# Editing a minibinder against a bacterial P-loop ATPase

The target is a putative bacterial P-loop ATPase, possibly a single domain of it. Its binding site consists mostly of strands and neighbouring loops.

Target sequence: MIKRHEDQLWARLDQLYANGTTYISYGELYHWYDVQRIAKAPWRDIRARWEQLLEEKGEKYLDPQIAEVHGGISFFFSRKPGQLADLAS

Starting 73-residue binder: SQAIAELKQRHQATMAVLERRLRQAREELAAAEGAGDGELAEEKRQQVAQILEYIRDAVNNFKIQYAELKRQQ

Folding the sequences together gives this model.
């Protein structure tokens, strides 16, 4: 992943943390990861970066909740423990 | 304007998923209440509250992004 694309991915993860939600299109994922299909490796990389971000913020690790929508993926995160349920299931 | 159209389409698709999940959670809550299962009902109330929080965040994010795109016109 080239530096410009990596910066774009980090900006989206910052949005997820700050605003509780972000969106990444499949076109962006294909372009950033230089792939034609999103397989396990891009997801492992996104999870690893999200883990790094939460660690830097002093937060307990929680997987982002996701919804596959037309053309991409919406991500959700909440810092309000004790009231959360897994949206993706 | 193409950026605004894409933002709206993305937001509408996200809301459709969230609203579907909200309906499902409310149906499960009603079923749990009708069965007298207080523990399950409380679990479903928490799920409803979480989905409503995600809807609020999605709407707020859309408003911010829409306002930003309008300033760029």
């Amino acid at each position: 992943m080239i530096k410009r694309h990596e910066d774009q991915l980090w900006a989206r993860l910052d949005q997820l943390y700050a605003n509780g939600t972000t969106y990444i299109s499949y076109g962006e994922l294909y372009h950033w990861y230089d792939v034609q299909r999103i397989a396990k490796a891009p997801w492992r990389d996104i999870r690893a970066r999200w883990e790094q971000l939460l660690e830097e913020k002093g937060e307990k690790y929680l997987d982002p909740q996701i919804a596959e929508v037309h053309g991409g993926i919406s991500f959700f995160f909440s810092r309000k423990p004790g009231q959360l349920a897994d949206l993706a299931s | 304007s193409q950026a605004i159209a894409e933002l709206k389409q993305r937001h509408q698709a996200t809301m459709a998923v969230l609203e579907r999940r909200l309906r499902q959670a409310r149906e499960e809550l009603a079923a749990a209440e009708g069965a007298g299962d207080g523990e399950l009902a409380e679990e479903k109330r928490q799920q409803v509250a979480q989905i409503l929080e995600y809807i609020r965040d999605a709407v707020n994010n859309f408003k911010i992004q829409y306002a930003e795109l309008k300033r760029q016109q």

The binder initially met this site with two helices, the first lying against target Tyr23, Ala67, Val69, Ser74 and Phe76, and the second against target Gly20, Thr21, Phe76 and Ser78. All structures and outcomes here were computed, not measured. Each variant carried two binder edits and was compared with the current lead, the best design up to that point.

## Variant 1

Ala13, against target Val69, went to Trp, and Tyr54, against target Phe76, went to Thr. Predicted binding was greatly diminished, and the binder could not be placed reliably. Tryptophan may have crowded the first helix's interface, while threonine offered much less surface on the second. The starting design remained the current lead.

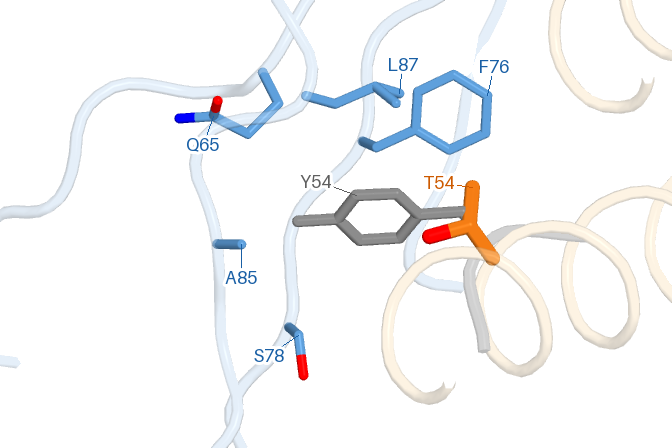
Tyr54 to Thr on the lead's pose, with the old side chain gray, the new one orange, and target residues including Gln65, Phe76 and Ser78 blue. Dashes in these pictures mark polar contacts in a single prediction; only those that persist from model to model count as bonds in the text.

## Variant 2

On the second helix, Asp57 went to Asn and Asn61 to Gln; they had touched target Gly20 and Thr21, respectively. Modelled binding improved, and this variant became the current lead.

Asn57 stayed against target Gly20, while Gln61 kept target Thr21 and added a hydrogen bond to target Asn19. Binder Glu53 and Tyr54 also gained packing against target Ser78 and Phe77, respectively. Glutamine's extra methylene plausibly supplied useful reach, although removing aspartate's charge may also have helped.

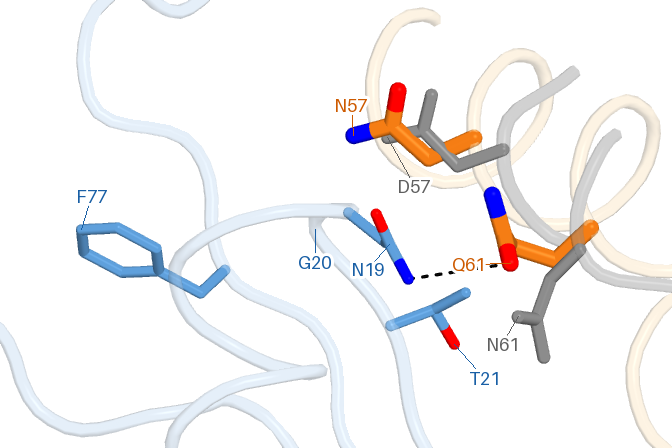
Asp57 to Asn and Asn61 to Gln, with target Asn19, Gly20, Thr21 and Phe77.

## Variant 3

Val17, against target Ala67, went to Ile, and Tyr54, nestled among target Gln65, Phe76, Phe77 and Ser78, went to Gln. The prediction was that this weakened binding greatly. No dependable complex emerged, perhaps because a flexible amide could not replace the ring's broad packing.

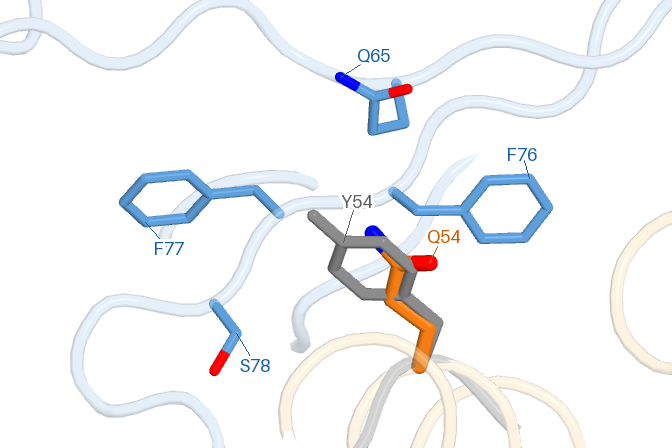
Tyr54 to Gln on the lead's pose, with target Gln65 and Phe76 to Ser78.

## Variant 4

Ala13 went to Val and Leu18 to Pro, replacing residues that touched target Val69 and Phe76, respectively. Computed binding was sharply diminished, with no trustworthy placement. Proline lacks a backbone amide hydrogen and may have disrupted the first helix; valine also favors helices less than alanine does.

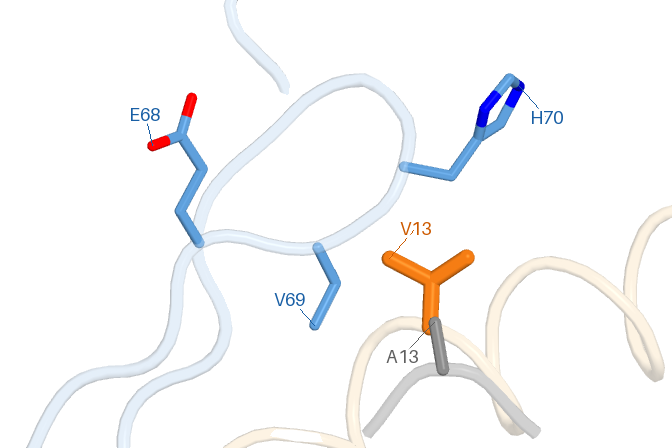
Ala13 to Val on the lead's pose, with target Glu68, Val69 and His70.

## Variant 5

Leu18 went to Phe and Tyr54 to His, both at contacts with target Phe76. Predicted binding deteriorated severely, leaving the arrangement uncertain. A bulkier residue on one helix and a smaller, polar ring on the other may have spoiled the fit around that phenylalanine.

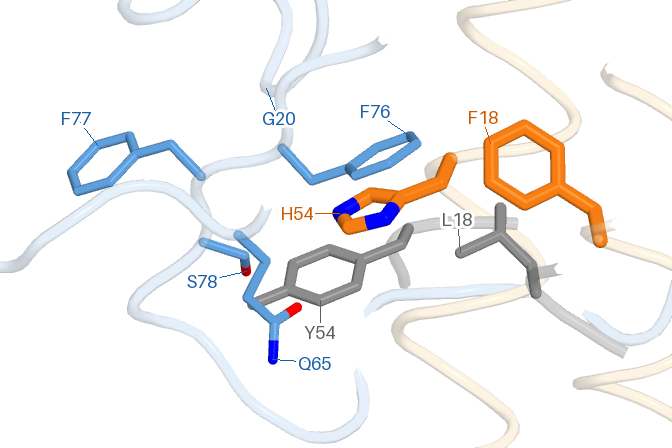
Leu18 to Phe and Tyr54 to His, with target Gln65, Phe76 and Phe77.

## Variant 6

Gln9, against target His70, went to His, and Arg10, against target Tyr23, went to Met. These edits were expected to weaken binding greatly, and their contacts could not be assigned. Arginine's flat, charged tip often pairs well with aromatic rings, an interaction methionine may have failed to replace.

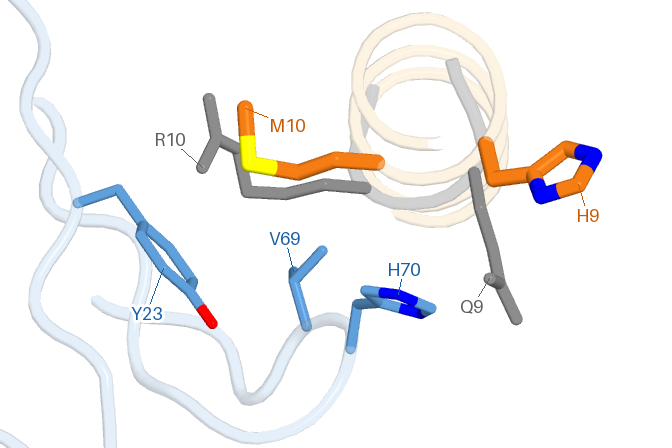
Gln9 to His and Arg10 to Met, with target Tyr23, Val69 and His70.

## Variant 7

Leu18, against target Phe76, went to Ala, and Gln61, hydrogen-bonded to target Asn19, went to Ser. Modelled binding was much diminished, without a well-defined complex. Both shorter side chains probably fell short of their partners.

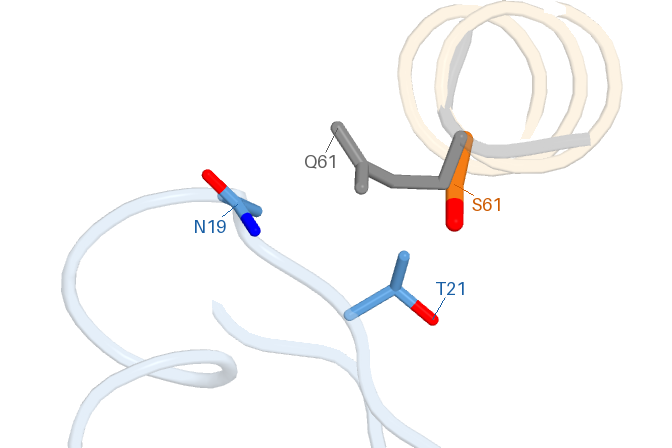
Gln61 to Ser on the lead's pose, with target Asn19 and Thr21.

## Variant 8

Thr14, which hydrogen-bonded to target Ser74 and touched target Phe76, went to Asn. Ala25, with no lasting target contact, went to Arg. Predicted binding improved, and both edits entered the current lead.

Asn14 kept the same partners, Arg25 found no regular one, and binder Asn57 gained a hydrogen bond to the backbone of target Phe77. The helices may have settled slightly differently, but neither edit could be credited alone.

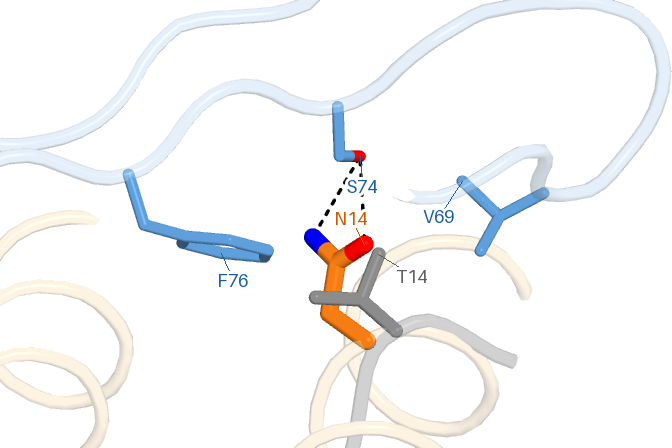
Thr14 to Asn, with target Val69, Ser74 and Phe76.

## Variant 9

Asn14, hydrogen-bonded to target Ser74, went back to Thr, and Asn57, which met target Gly20 and the Phe77 backbone, went to Leu. The forecast was for far weaker binding, with no reliable docking. Earlier leads had accommodated Thr14, so suspicion fell on leucine, whose side chain cannot hydrogen-bond.

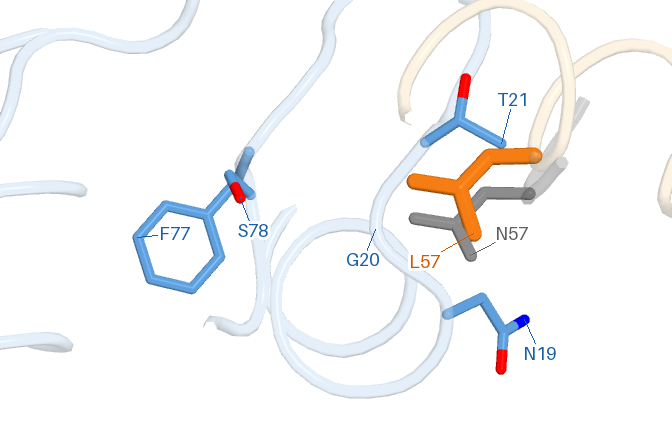
Asn57 to Leu, with target Gly20, Thr21 and Phe77.

## Variant 10

Asn57, at target Gly20 and Phe77, went to Tyr, and Gln61, at target Asn19 and Thr21, went to Asn. Computed binding was heavily diminished, and the binder's position was unresolved. Tyrosine may have been too large beside the target backbone, and the shorter amide probably could not reach target Asn19.

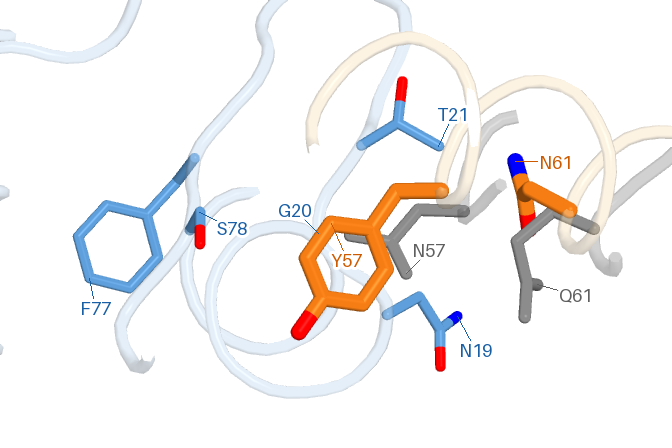
Asn57 to Tyr and Gln61 to Asn, with target Asn19, Gly20, Thr21 and Phe77.

## Variant 11

Ala13, against target Val69 and His70, went to Val, and Ala58, grazing target Thr21, went to Glu. Predicted binding deteriorated greatly.

Val13 retained only target Val69, while Glu58 hydrogen-bonded to target Thr21. These contacts hardly explained so large a drop; crowding by valine or the cost of partly burying a charge may have outweighed the new bond.

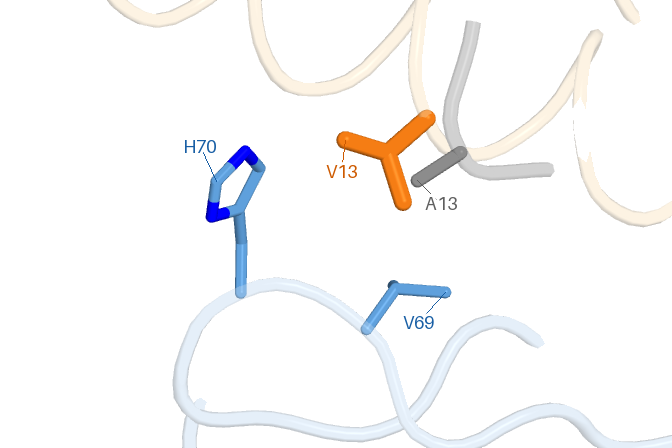
Ala13 to Val, with target Val69 and His70.

## Variant 12

Tyr54, among target Gln65 and Phe76 to Ser78, went to Phe, and Ala58, at the edge of target Thr21, went to Thr. The pair was predicted to strengthen binding and was carried into the current lead.

Phe54 kept the ring's partners, Thr58 brushed target Thr21 and Phe76, and binder Gln50 gained a hydrogen bond to target Gln65. Tyrosine's hydroxyl thus seemed dispensable, though either edit could have produced the gain.

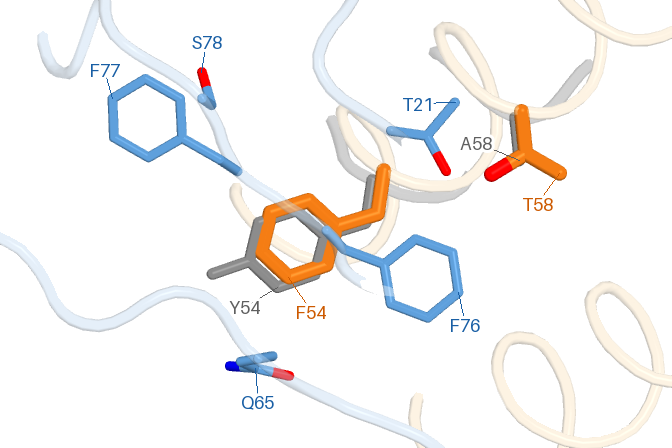
Tyr54 to Phe and Ala58 to Thr, with target Thr21, Gln65 and Phe76 to Ser78.

## Variant 13

Leu18, against target Phe76, went to Tyr, and Arg21, hydrogen-bonded to the backbone of target Ile66, went to Met. Modelled binding was drastically diminished, with no credible arrangement. Methionine cannot donate arginine's hydrogen bond, and tyrosine may have overfilled leucine's space.

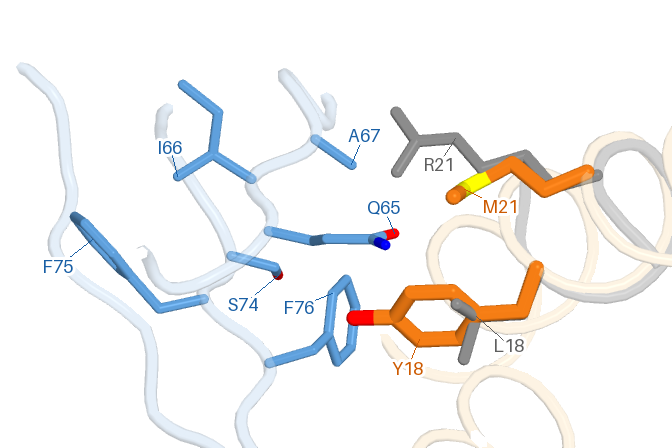
Leu18 to Tyr and Arg21 to Met on the lead's pose, with target Gln65, Ile66 and Phe76.

## Variant 14

Arg45, which had no consistent target partner, went to Pro, and Glu53, against target Ser78, went to Asp. Predicted binding remained comparable, so the current lead stayed.

Pro45 remained uninvolved. Asp53 hydrogen-bonded to target Ser78 and the Gly82 backbone and touched target Pro81, while binder Arg21 gained a hydrogen bond to target Gln65. Helix strain from proline may have offset these additions.

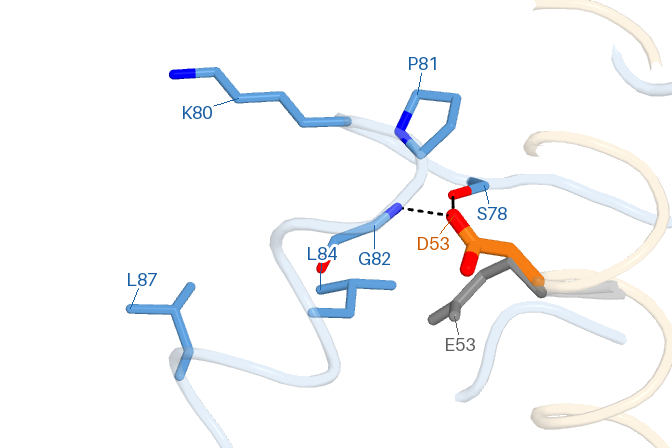
Glu53 to Asp, with target Ser78, Pro81 and Gly82.

## Variant 15

Leu18, against target Phe76, went to Phe, and Glu53, against target Ser78, went to Gln. The calculation suggested much weaker binding. Both residues kept their partners, but binder Gln50 lost its hydrogen bond to target Gln65. The larger ring or the missing charge may have unsettled the neighbouring interface.

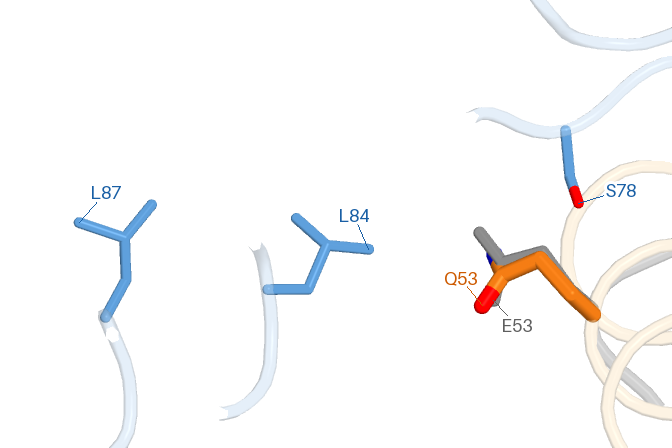
Glu53 to Gln, with target Ser78, Leu84 and Leu87.

## Variant 16

Asn14, at target Ser74 and Phe76, went to Tyr, and Glu53, at target Ser78, went to Trp. Expected binding was greatly diminished, and no clear binding geometry remained. Large rings probably fitted poorly where smaller polar residues had met the target's serines.

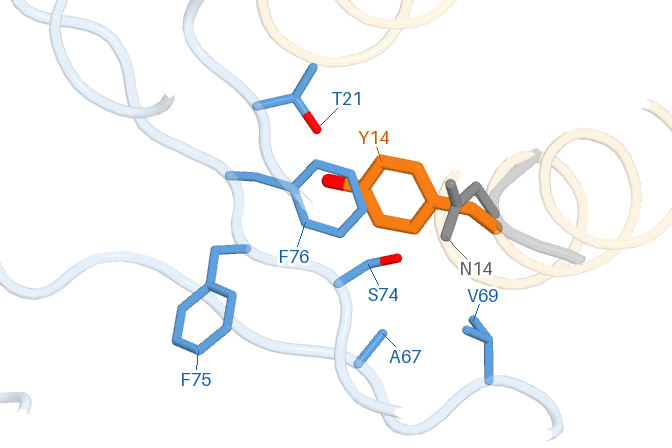
Asn14 to Tyr on the lead's pose, with target Val69, Ser74 and Phe76.

## Variant 17

Phe54, among target Gln65 and Phe76 to Ser78, went to Gly, and Gln61, at target Asn19 and Thr21, went to Ser. Computed binding deteriorated steeply.

Gly54 held no persistent contact, Ser61 only skimmed target Thr21, the binder shifted, and its Gln50 lost the bond to target Gln65. The second helix had apparently lost two supports at once.

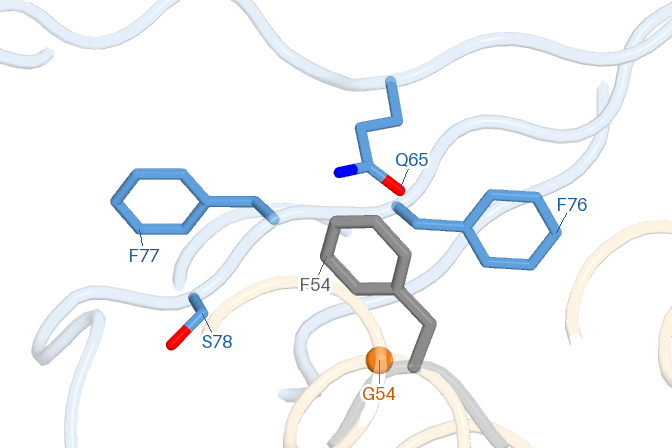
Phe54 to Gly, with target Gln65 and Phe76 to Ser78.

## What this target wants

Variant 12 was the best design overall, with far better predicted binding than the start. It carried Thr14 to Asn, Ala25 to Arg, Tyr54 to Phe, Asp57 to Asn, Ala58 to Thr and Asn61 to Gln, and its interface was modelled with confidence.

Final sequence: SQAIAELKQRHQANMAVLERRLRQRREELAAAEGAGDGELAEEKRQQVAQILEFIRNTVNQFKIQYAELKRQQ

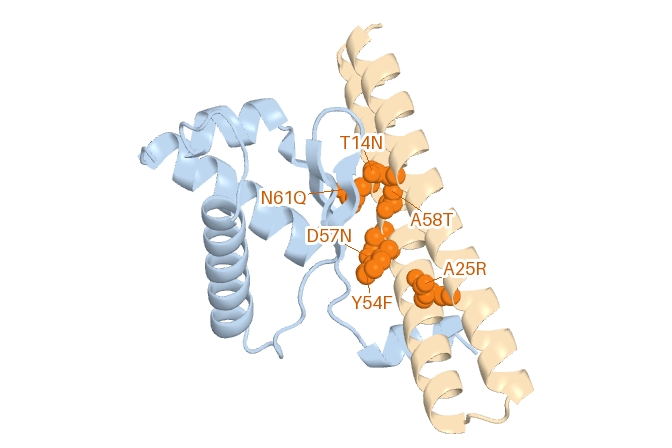
The final complex, with the target pale blue, the binder pale orange and side chains that differ from the start as orange spheres.

The predictions favor hydrophobic packing around target Phe76, supplied by binder Leu18 and a phenyl ring at position 54. Alongside, compact Ala13 and Val17 meet target Val69 and Ala67, and Arg10 lies against target Tyr23.

Around this core, they favor polar binder side chains of suitable reach: Asn14 for target Ser74, Gln50 for target Gln65, Gln61 for target Asn19, and Arg21 and Asn57 for the backbones of target Ile66 and Phe77. An acidic residue at binder position 53 appears to suit target Ser78.

They argue against replacing binder Leu18, enlarging Ala13, putting small or more polar residues at 54, shortening Gln61, or placing bulky rings at 14, 53 or 57. Swapping Arg10 or Arg21 for methionine, or Asn57 for leucine, also looks unfavorable. Because every edit came paired with another, these preferences for individual positions remain inferences.